The target is a DUF930 domain-containing protein from Escherichia: MRNGVFRISKYLVVITAISCMYTGFAFATNVTLNSVQVKHLNSVINREVKGKNDRNFVNNNWTEAQRVAEFICRPLAIKELQKQYPDVDKVIFDQGKHNMQRLLSPALLTGNGQYRRGISWTPFHFECQLSVKTGEATGFRLTRNRALTMAPGPVILSEGANQ

The starting binder is a nanobody (VHH) of 124 residues: ELQLVESGGGLVQAGGSLTVSCAASGRTSNIRAMGWSRQAPGKERELVAGITRGGKTKYADSVKGRFTISRDNAKNTLYLQMNSLKPEDTAMYYCAALFGLSLDDGGDLGRLYWGQGTQVTVSG

The two are predicted to dock like this:
Amino acid sequence: MRNGVFRISKYLVVITAISCMYTGFAFATNVTLNSVQVKHLNSVINREVKGKNDRNFVNNNWTEAQRVAEFICRPLAIKELQKQYPDVDKVIFDQGKHNMQRLLSPALLTGNGQYRRGISWTPFHFECQLSVKTGEATGFRLTRNRALTMAPGPVILSEGANQ
Amino acid sequence: ELQLVESGGGLVQAGGSLTVSCAASGRTSNIRAMGWSRQAPGKERELVAGITRGGKTKYADSVKGRFTISRDNAKNTLYLQMNSLKPEDTAMYYCAALFGLSLDDGGDLGRLYWGQGTQVTVSG
Repeated sequence: MRNGVFRISKYLVVITAISCMYTGFAFATNVTLNSVQVKHLNSVINREVKGKNDRNFVNNNWTEAQRVAEFICRPLAIKELQKQYPDVDKVIFDQGKHNMQRLLSPALLTGNGQYRRGISWTPFHFECQLSVKTGEATGFRLTRNRALTMAPGPVILSEGANQ
Repeated sequence: ELQLVESGGGLVQAGGSLTVSCAASGRTSNIRAMGWSRQAPGKERELVAGITRGGKTKYADSVKGRFTISRDNAKNTLYLQMNSLKPEDTAMYYCAALFGLSLDDGGDLGRLYWGQGTQVTVSG
């Protein structure tokens, strides 16, 4: 154990966390995308979602963070995972009370998900970096908090995914 | 927004039976598959059973022959009938639904929705 480094690091982290918790109650982060990012996101949704009813559902029922995750981050997530695991063929994001996607800033989105290799699914926590200039994803990083998400193994959509 | 609510958990004696239910509401026409997972104290979650929109089922080896998954499409409700229960079946049981949205490239955008869970405790 390095002299004082552990205590200083924990102390600095605790002070930062306490500061965020202290002001988080009165600190309403109103994180929104800029107009370039929104225009890009909307163009991707219009291109990728075939039916008008489905586009209306996405636009009216998903948060901005959820839409960015699904349409901007997910394609890069597949590419980045395939660099390490070429047999990754599907990435899905977890939804529900404890698994919300969040914009931490216009340049950073976080969430939880699963990736598939063959018949195996693996849970992950992710950070997706976003360009404020183009609205594209510029980086995707995941971590293995094996119990953190408390996500069960997903039910595989075998009829759609395997056909 | 798809919502899942589990019910029917409780205390049951070893060798007994119990049915847990999961009511789905919202855009249920996009559900491609549903299933049950469970998490026992100190253990990782595990798949218990799944059922696709077409009715194909899948079971964990530990529950085959004892558990039956079924779905009532009219009520948008998923069931897990659990027979011959053992103390090791004690867990929080979670409903899951795989939401799918067709994309222009012929693929599906999949999203995984979770319920809050229902506790099953097998004593004896």

The site combines a helix-and-loop surface, including target Glu48, Asp54, Phe57, Trp62 and Glu70, with a strand from Ile92 to Gln95 and a stretch around Pro152. The binder's third complementarity-determining region (CDR3) supplies most of the contacts, with help from CDR1 and the framework. Residues are numbered sequentially along each chain, not by an antibody scheme. All structures and changes in binding described here are computed, with no laboratory measurement behind them.

## Round 1: Arg111Gln

With Arg111Gln in CDR3, computed binding goes down. The arginine lies against target Trp62, forms a salt bridge with Glu70 and hydrogen-bonds to Gln95. Glutamine touches the same residues but hydrogen-bonds only to Glu70. The binder also shifts, and its Phe99 loses contact with target Trp62. The cost may come from this rearrangement or the missing bond to Gln95, so it cannot simply be assigned to the lost charge. The starting design remains the current lead.

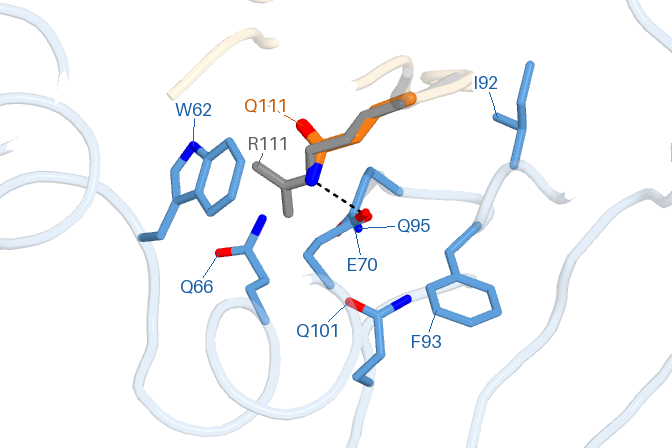
Arg111Gln, with the old side chain gray, the new one orange, and target residues including Trp62, Glu70 and Gln95 blue. Only one of the repeated predictions is pictured each time, with dashes for its possible hydrogen bonds; the text follows the consensus of the predictions, so the two can differ.

## Round 2: Arg32Tyr

Arg32Tyr in CDR1 leaves predicted binding essentially unchanged. Neither side chain makes a lasting contact with the target, which probably explains why exchanging a charge for an aromatic ring matters so little. The edit is not kept.

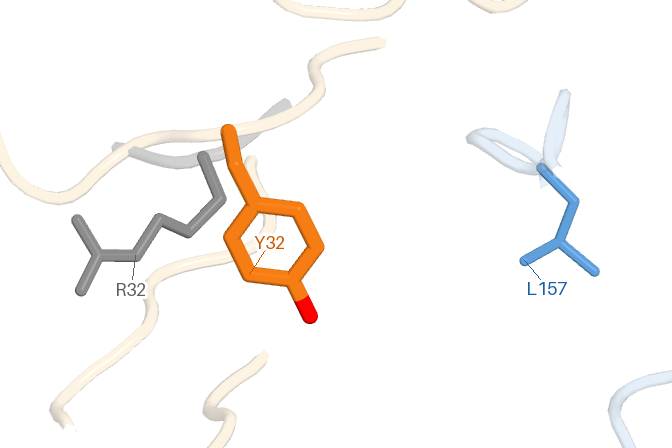
Arg32Tyr, shown with target Leu157.

## Round 3: Arg111Thr

Arg111Thr is predicted to boost binding. Threonine gives up the salt bridge but still rests against target Trp62, hydrogen-bonds to both Glu70 and Gln95, and adds a bond to the backbone of Phe93. Elsewhere in CDR3, Leu101 gains contact with target Val58 and Trp62, and binder Ser102 forms a backbone hydrogen bond with target Lys50.

Glutamine also removes the charge, so the difference likely lies in fit: a short side chain with a hydroxyl seems to satisfy the polar groups here while letting the loop settle. This design becomes the current lead.

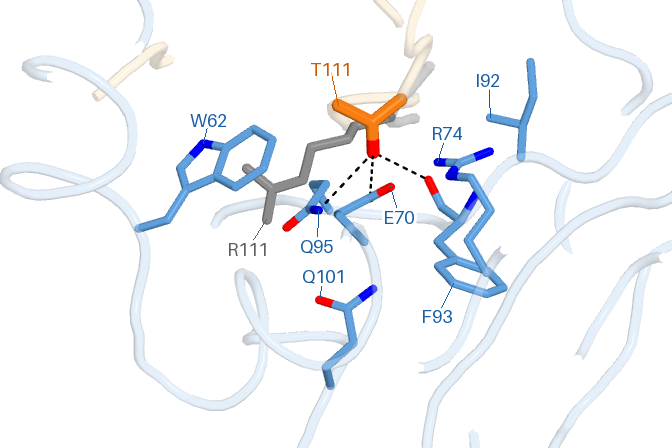
Arg111Thr among target Trp62, Glu70, Phe93 and Gln95.

## Round 4: Phe99Trp

After Phe99Trp in CDR3, predicted binding is much weaker. Either ring sits against target Phe57 and Trp62, but with tryptophan present, binder Leu101 loses its contacts with target Val58 and Trp62. Binder Asp105 also ends up near the like-charged target Glu48. The larger ring appears to keep its own partners at the expense of the surrounding loop, and Phe99 stays.

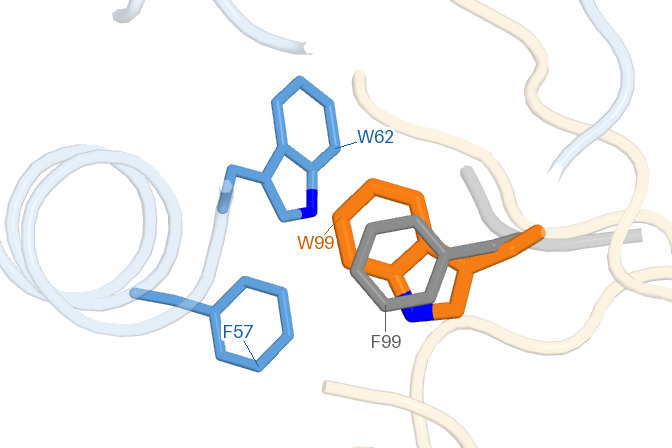
Phe99Trp beside target Phe57 and Trp62.

## Round 5: Arg53Tyr

Arg53Tyr in CDR2 makes no appreciable difference to computed binding. The arginine only grazes target Glu159, and tyrosine finds no consistent partner. Such a marginal meeting of opposite charges seems to contribute little. The current lead is unchanged.

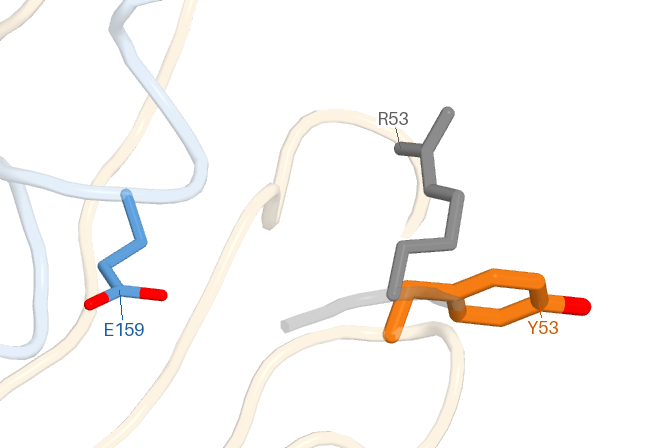
Arg53Tyr, shown with target Glu159.

## Round 6: Tyr113Gly

The design carrying Tyr113Gly, at the end of CDR3, is expected to be a far weaker binder. In the current lead, the tyrosine hydrogen-bonds to target Trp62 and lies against Gln95, linking two parts of the site. With glycine, the binder cannot be placed reliably, so its new contacts are unknown. Losing the ring and loosening the backbone are both plausible causes. Tyr113 is retained.

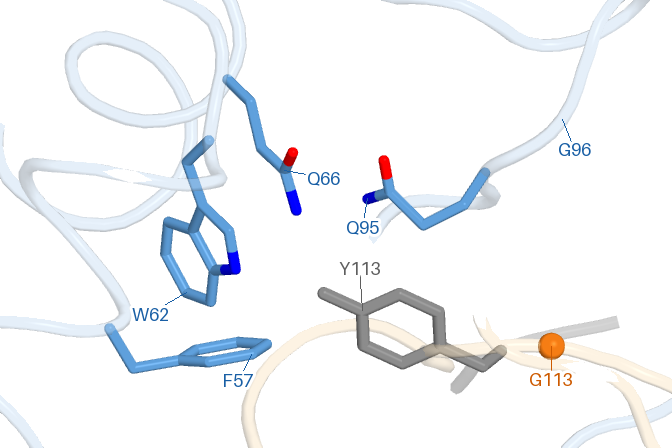
Tyr113Gly with target Phe57, Trp62 and Gln95.

## Round 7: Leu103Arg

Leu103Arg in CDR3 is predicted to diminish binding. Leucine only brushes target Glu48, Val49 and Lys50. Arginine makes a salt bridge with Glu48, but it also approaches the positive target Arg74, and binder Leu101 loses contact with target Val58. Repulsion and disturbed packing may together outweigh the new ion pair. The edit is dropped.

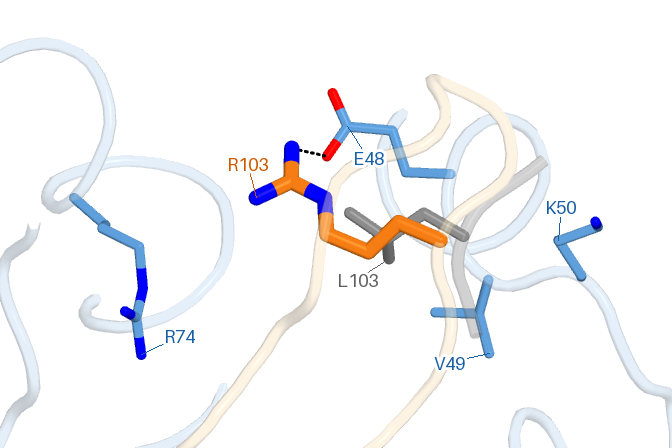
Leu103Arg with target Glu48, Val49, Lys50 and Arg74.

## Round 8: Leu109Val

With Leu109Val in CDR3, predicted binding is weaker. Leucine lies along a target helix, against Glu70, Phe71 and Arg74, whereas the shorter valine trades Arg74 for Trp62. Other parts of the loop lose contacts too: binder Leu101 with target Val58, binder Ser102 with target Lys50, and binder Thr111 with target Trp62. Valine branches next to the backbone, which may change how the loop sits. The current lead keeps Leu109.

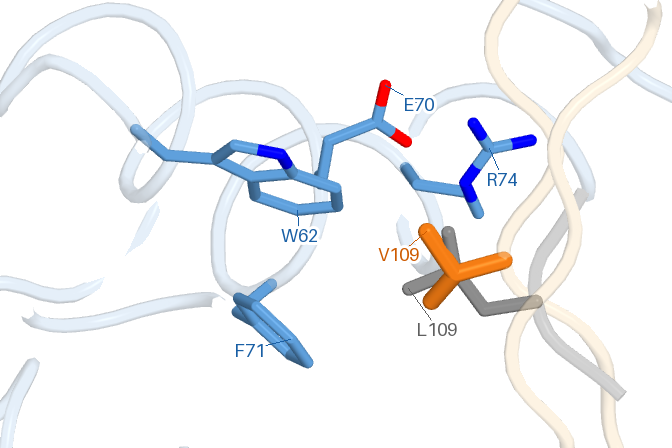
Leu109Val with target Trp62, Glu70, Phe71 and Arg74.

## Round 9: Leu98Ile

Leu98Ile, near the start of CDR3, leaves computed binding about level. Leucine makes only glancing contact with target Ile92, Ile156, Leu157 and Glu159. Isoleucine rests more firmly on Ile92 and Leu157, and binder Leu112 gains contact with target Asp94. This largely nonpolar patch seems to accept either isomer, but the extra contacts bring no clear benefit and the edit is not carried forward.

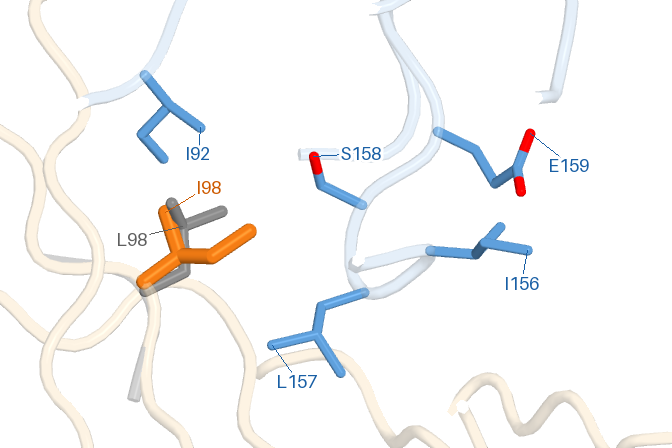
Leu98Ile among target Ile92, Ile156 and Leu157.

## Round 10: Phe99Tyr

With Phe99Tyr, computed binding goes down sharply. Phenylalanine touches both target Phe57 and Trp62, while tyrosine keeps only Phe57. Binder Leu101 also leaves target Val58, and the backbone bond from binder Ser102 to target Lys50 disappears. Together with the tryptophan result, this suggests a snug aromatic site with little tolerance for added bulk or a polar group. Phenylalanine stays.

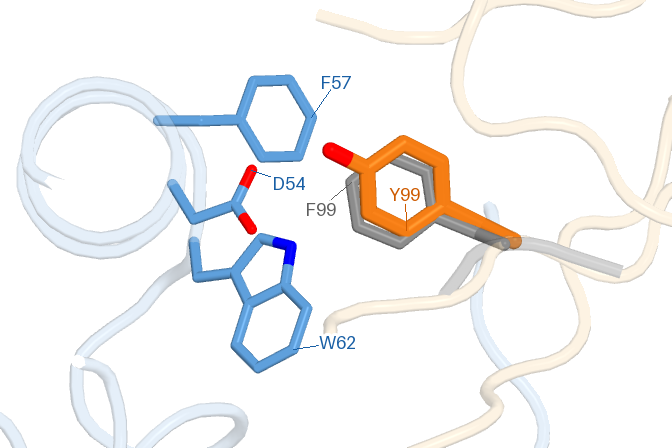
Phe99Tyr with target Asp54, Phe57 and Trp62.

## Round 11: Arg27Met

Arg27Met in CDR1 gives a design that is expected to be a weaker binder. Arginine leans on target Phe57, forms a salt bridge with Asp54 and hydrogen-bonds to the backbone of Asn53. Methionine preserves only the contact with Phe57. It can imitate arginine's nonpolar stem but not its charged tip, which probably accounts for the loss. Arg27 is kept.

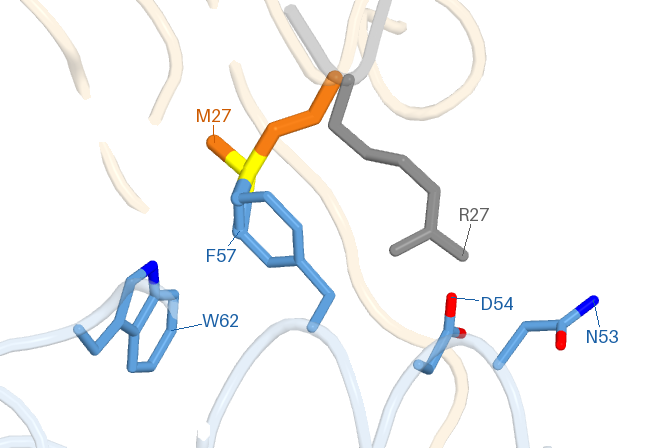
Arg27Met near target Asn53, Asp54 and Phe57.

## Round 12: Ala33Tyr

After Ala33Tyr in CDR1, predicted binding is much the same. Alanine has no stable contact with the target, while tyrosine reaches target Leu157. The ring is a reasonable partner for leucine, but this contact apparently adds little, and the edit is set aside.

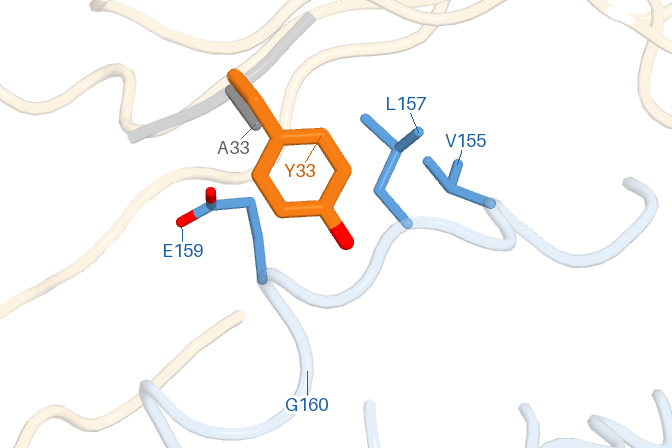
Ala33Tyr with target Val155, Leu157 and Glu159.

## Round 13: Leu98Thr

Leu98Thr is predicted to diminish binding greatly. Leucine's light contacts around target Ile92 and Leu157 do not explain so large an effect, and the threonine variant yields no dependable bound structure to inspect. Since isoleucine is tolerated, branching near the backbone is unlikely to be the cause alone. More likely, the position needs nonpolar bulk, perhaps to support CDR3 itself. Leu98 remains.

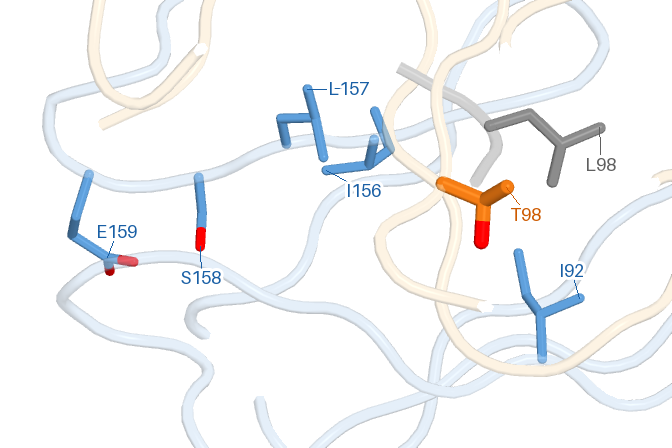
Leu98Thr with target Ile92, Ile156 and Leu157.

## Round 14: Leu103Lys

Leu103Lys makes predicted binding far weaker. Like arginine, lysine replaces leucine's faint contacts with a salt bridge to target Glu48. The binder shifts, however, and its Ser102 and Asp104 lose their backbone bonds to target Lys50 and Glu48, respectively. Binder Thr111 also comes away from target Trp62. Both positive side chains thus seem to reach Glu48 at a cost to the rest of the loop. The edit is discarded.

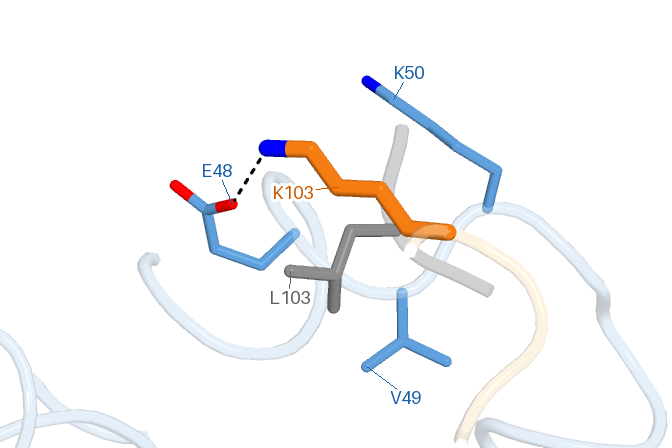
Leu103Lys beside target Glu48, Val49 and Lys50.

## Round 15: Asp104Tyr

With Asp104Tyr in CDR3, computed binding goes up. In the current lead, aspartate contributes only a backbone hydrogen bond with target Glu48. Tyrosine keeps that bond, lies across target Arg47, Glu48, Val49 and Lys50, and adds a hydrogen bond to the Lys50 backbone. Binder Leu103 now settles against target Val49.

A broad ring can cover the nonpolar stems of charged side chains, and removing a negative charge near target Glu48 may also help. The edit joins Arg111Thr in the current lead.

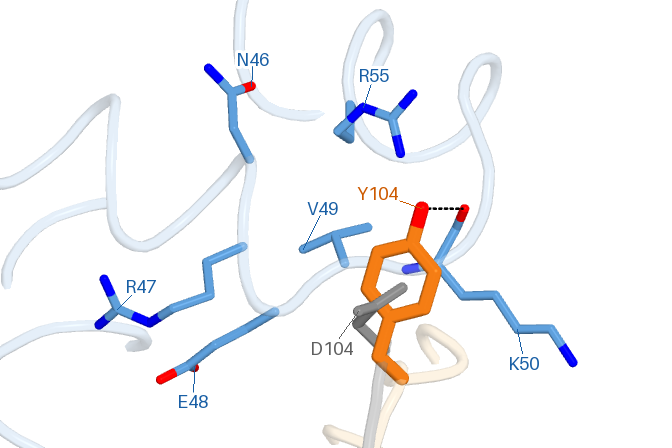
Asp104Tyr alongside target Arg47, Glu48, Val49 and Lys50.

## Round 16: Leu109Ile

The Leu109Ile variant is expected to be a weaker binder. Isoleucine touches target Glu70, Phe71 and Arg74 just as leucine does, but binder Thr111 loses its contact with target Trp62 and its hydrogen bonds to Phe93 and Gln95. Isoleucine and valine both branch at the beta carbon and both cost Thr111 contacts, suggesting that this shape suits the local backbone poorly. The edit is not kept.

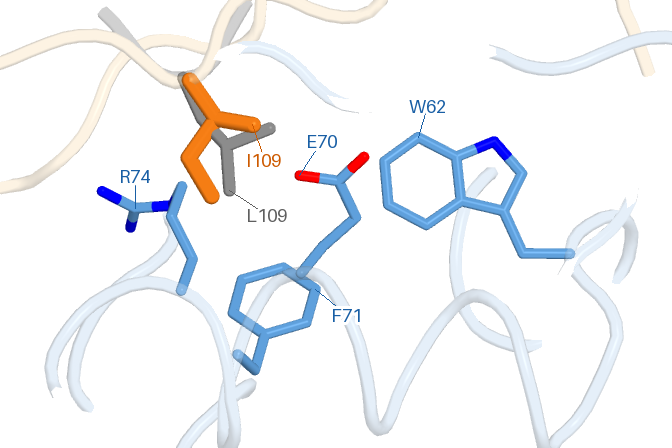
Leu109Ile with target Trp62, Glu70, Phe71 and Arg74.

## The final design and what the predictions favor

The best design is Arg111Thr + Asp104Tyr, with a confidently modelled interface and far stronger predicted binding than the start: ELQLVESGGGLVQAGGSLTVSCAASGRTSNIRAMGWSRQAPGKERELVAGITRGGKTKYADSVKGRFTISRDNAKNTLYLQMNSLKPEDTAMYYCAALFGLSLYDGGDLGTLYWGQGTQVTVSG

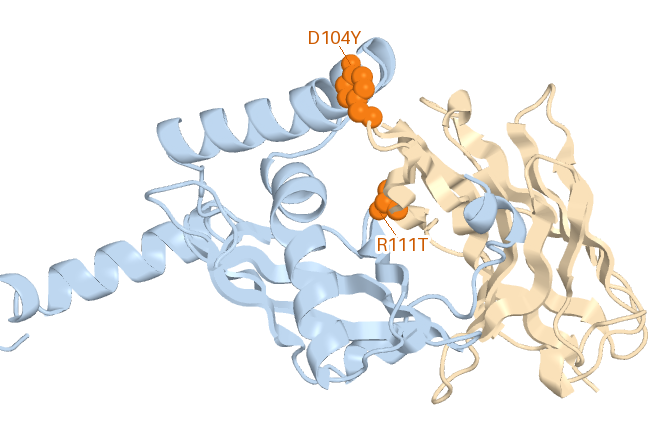
The final complex, with the target pale blue, the binder pale orange and the side chains that differ from the start as orange spheres.

The predictions favor a CDR3 held by backbone hydrogen bonds on both sides of the site. Binder Ser102 and Tyr104 pair with target Lys50 and Glu48, while binder Leu112 and the adjoining framework Trp114 pair with the target strand at Phe93 and Gln95. The preferred side chains reinforce these anchors: an aromatic tyrosine at binder position 104 and a small, hydrogen-bonding threonine at 111.

Between the anchors, target Trp62 gathers binder Phe99, Leu101, Thr111 and Tyr113. Of the binder residues tried, the predictions favor phenylalanine at 99, tyrosine at 113, leucine at 109, and leucine or isoleucine at 98. In CDR1, they favor arginine at 27, opposite target Asp54, whereas tyrosine at binder positions 32, 33 or, in CDR2, 53 offers no clear gain.

The changes they disfavor in the binder are a larger or more polar ring at 99, a positive charge at 103, beta branching at 109, glutamine at 111, a small polar residue at 98, glycine at 113 and methionine at 27. Against this target, a new contact is most promising when the existing packing and backbone bonds of CDR3 survive it.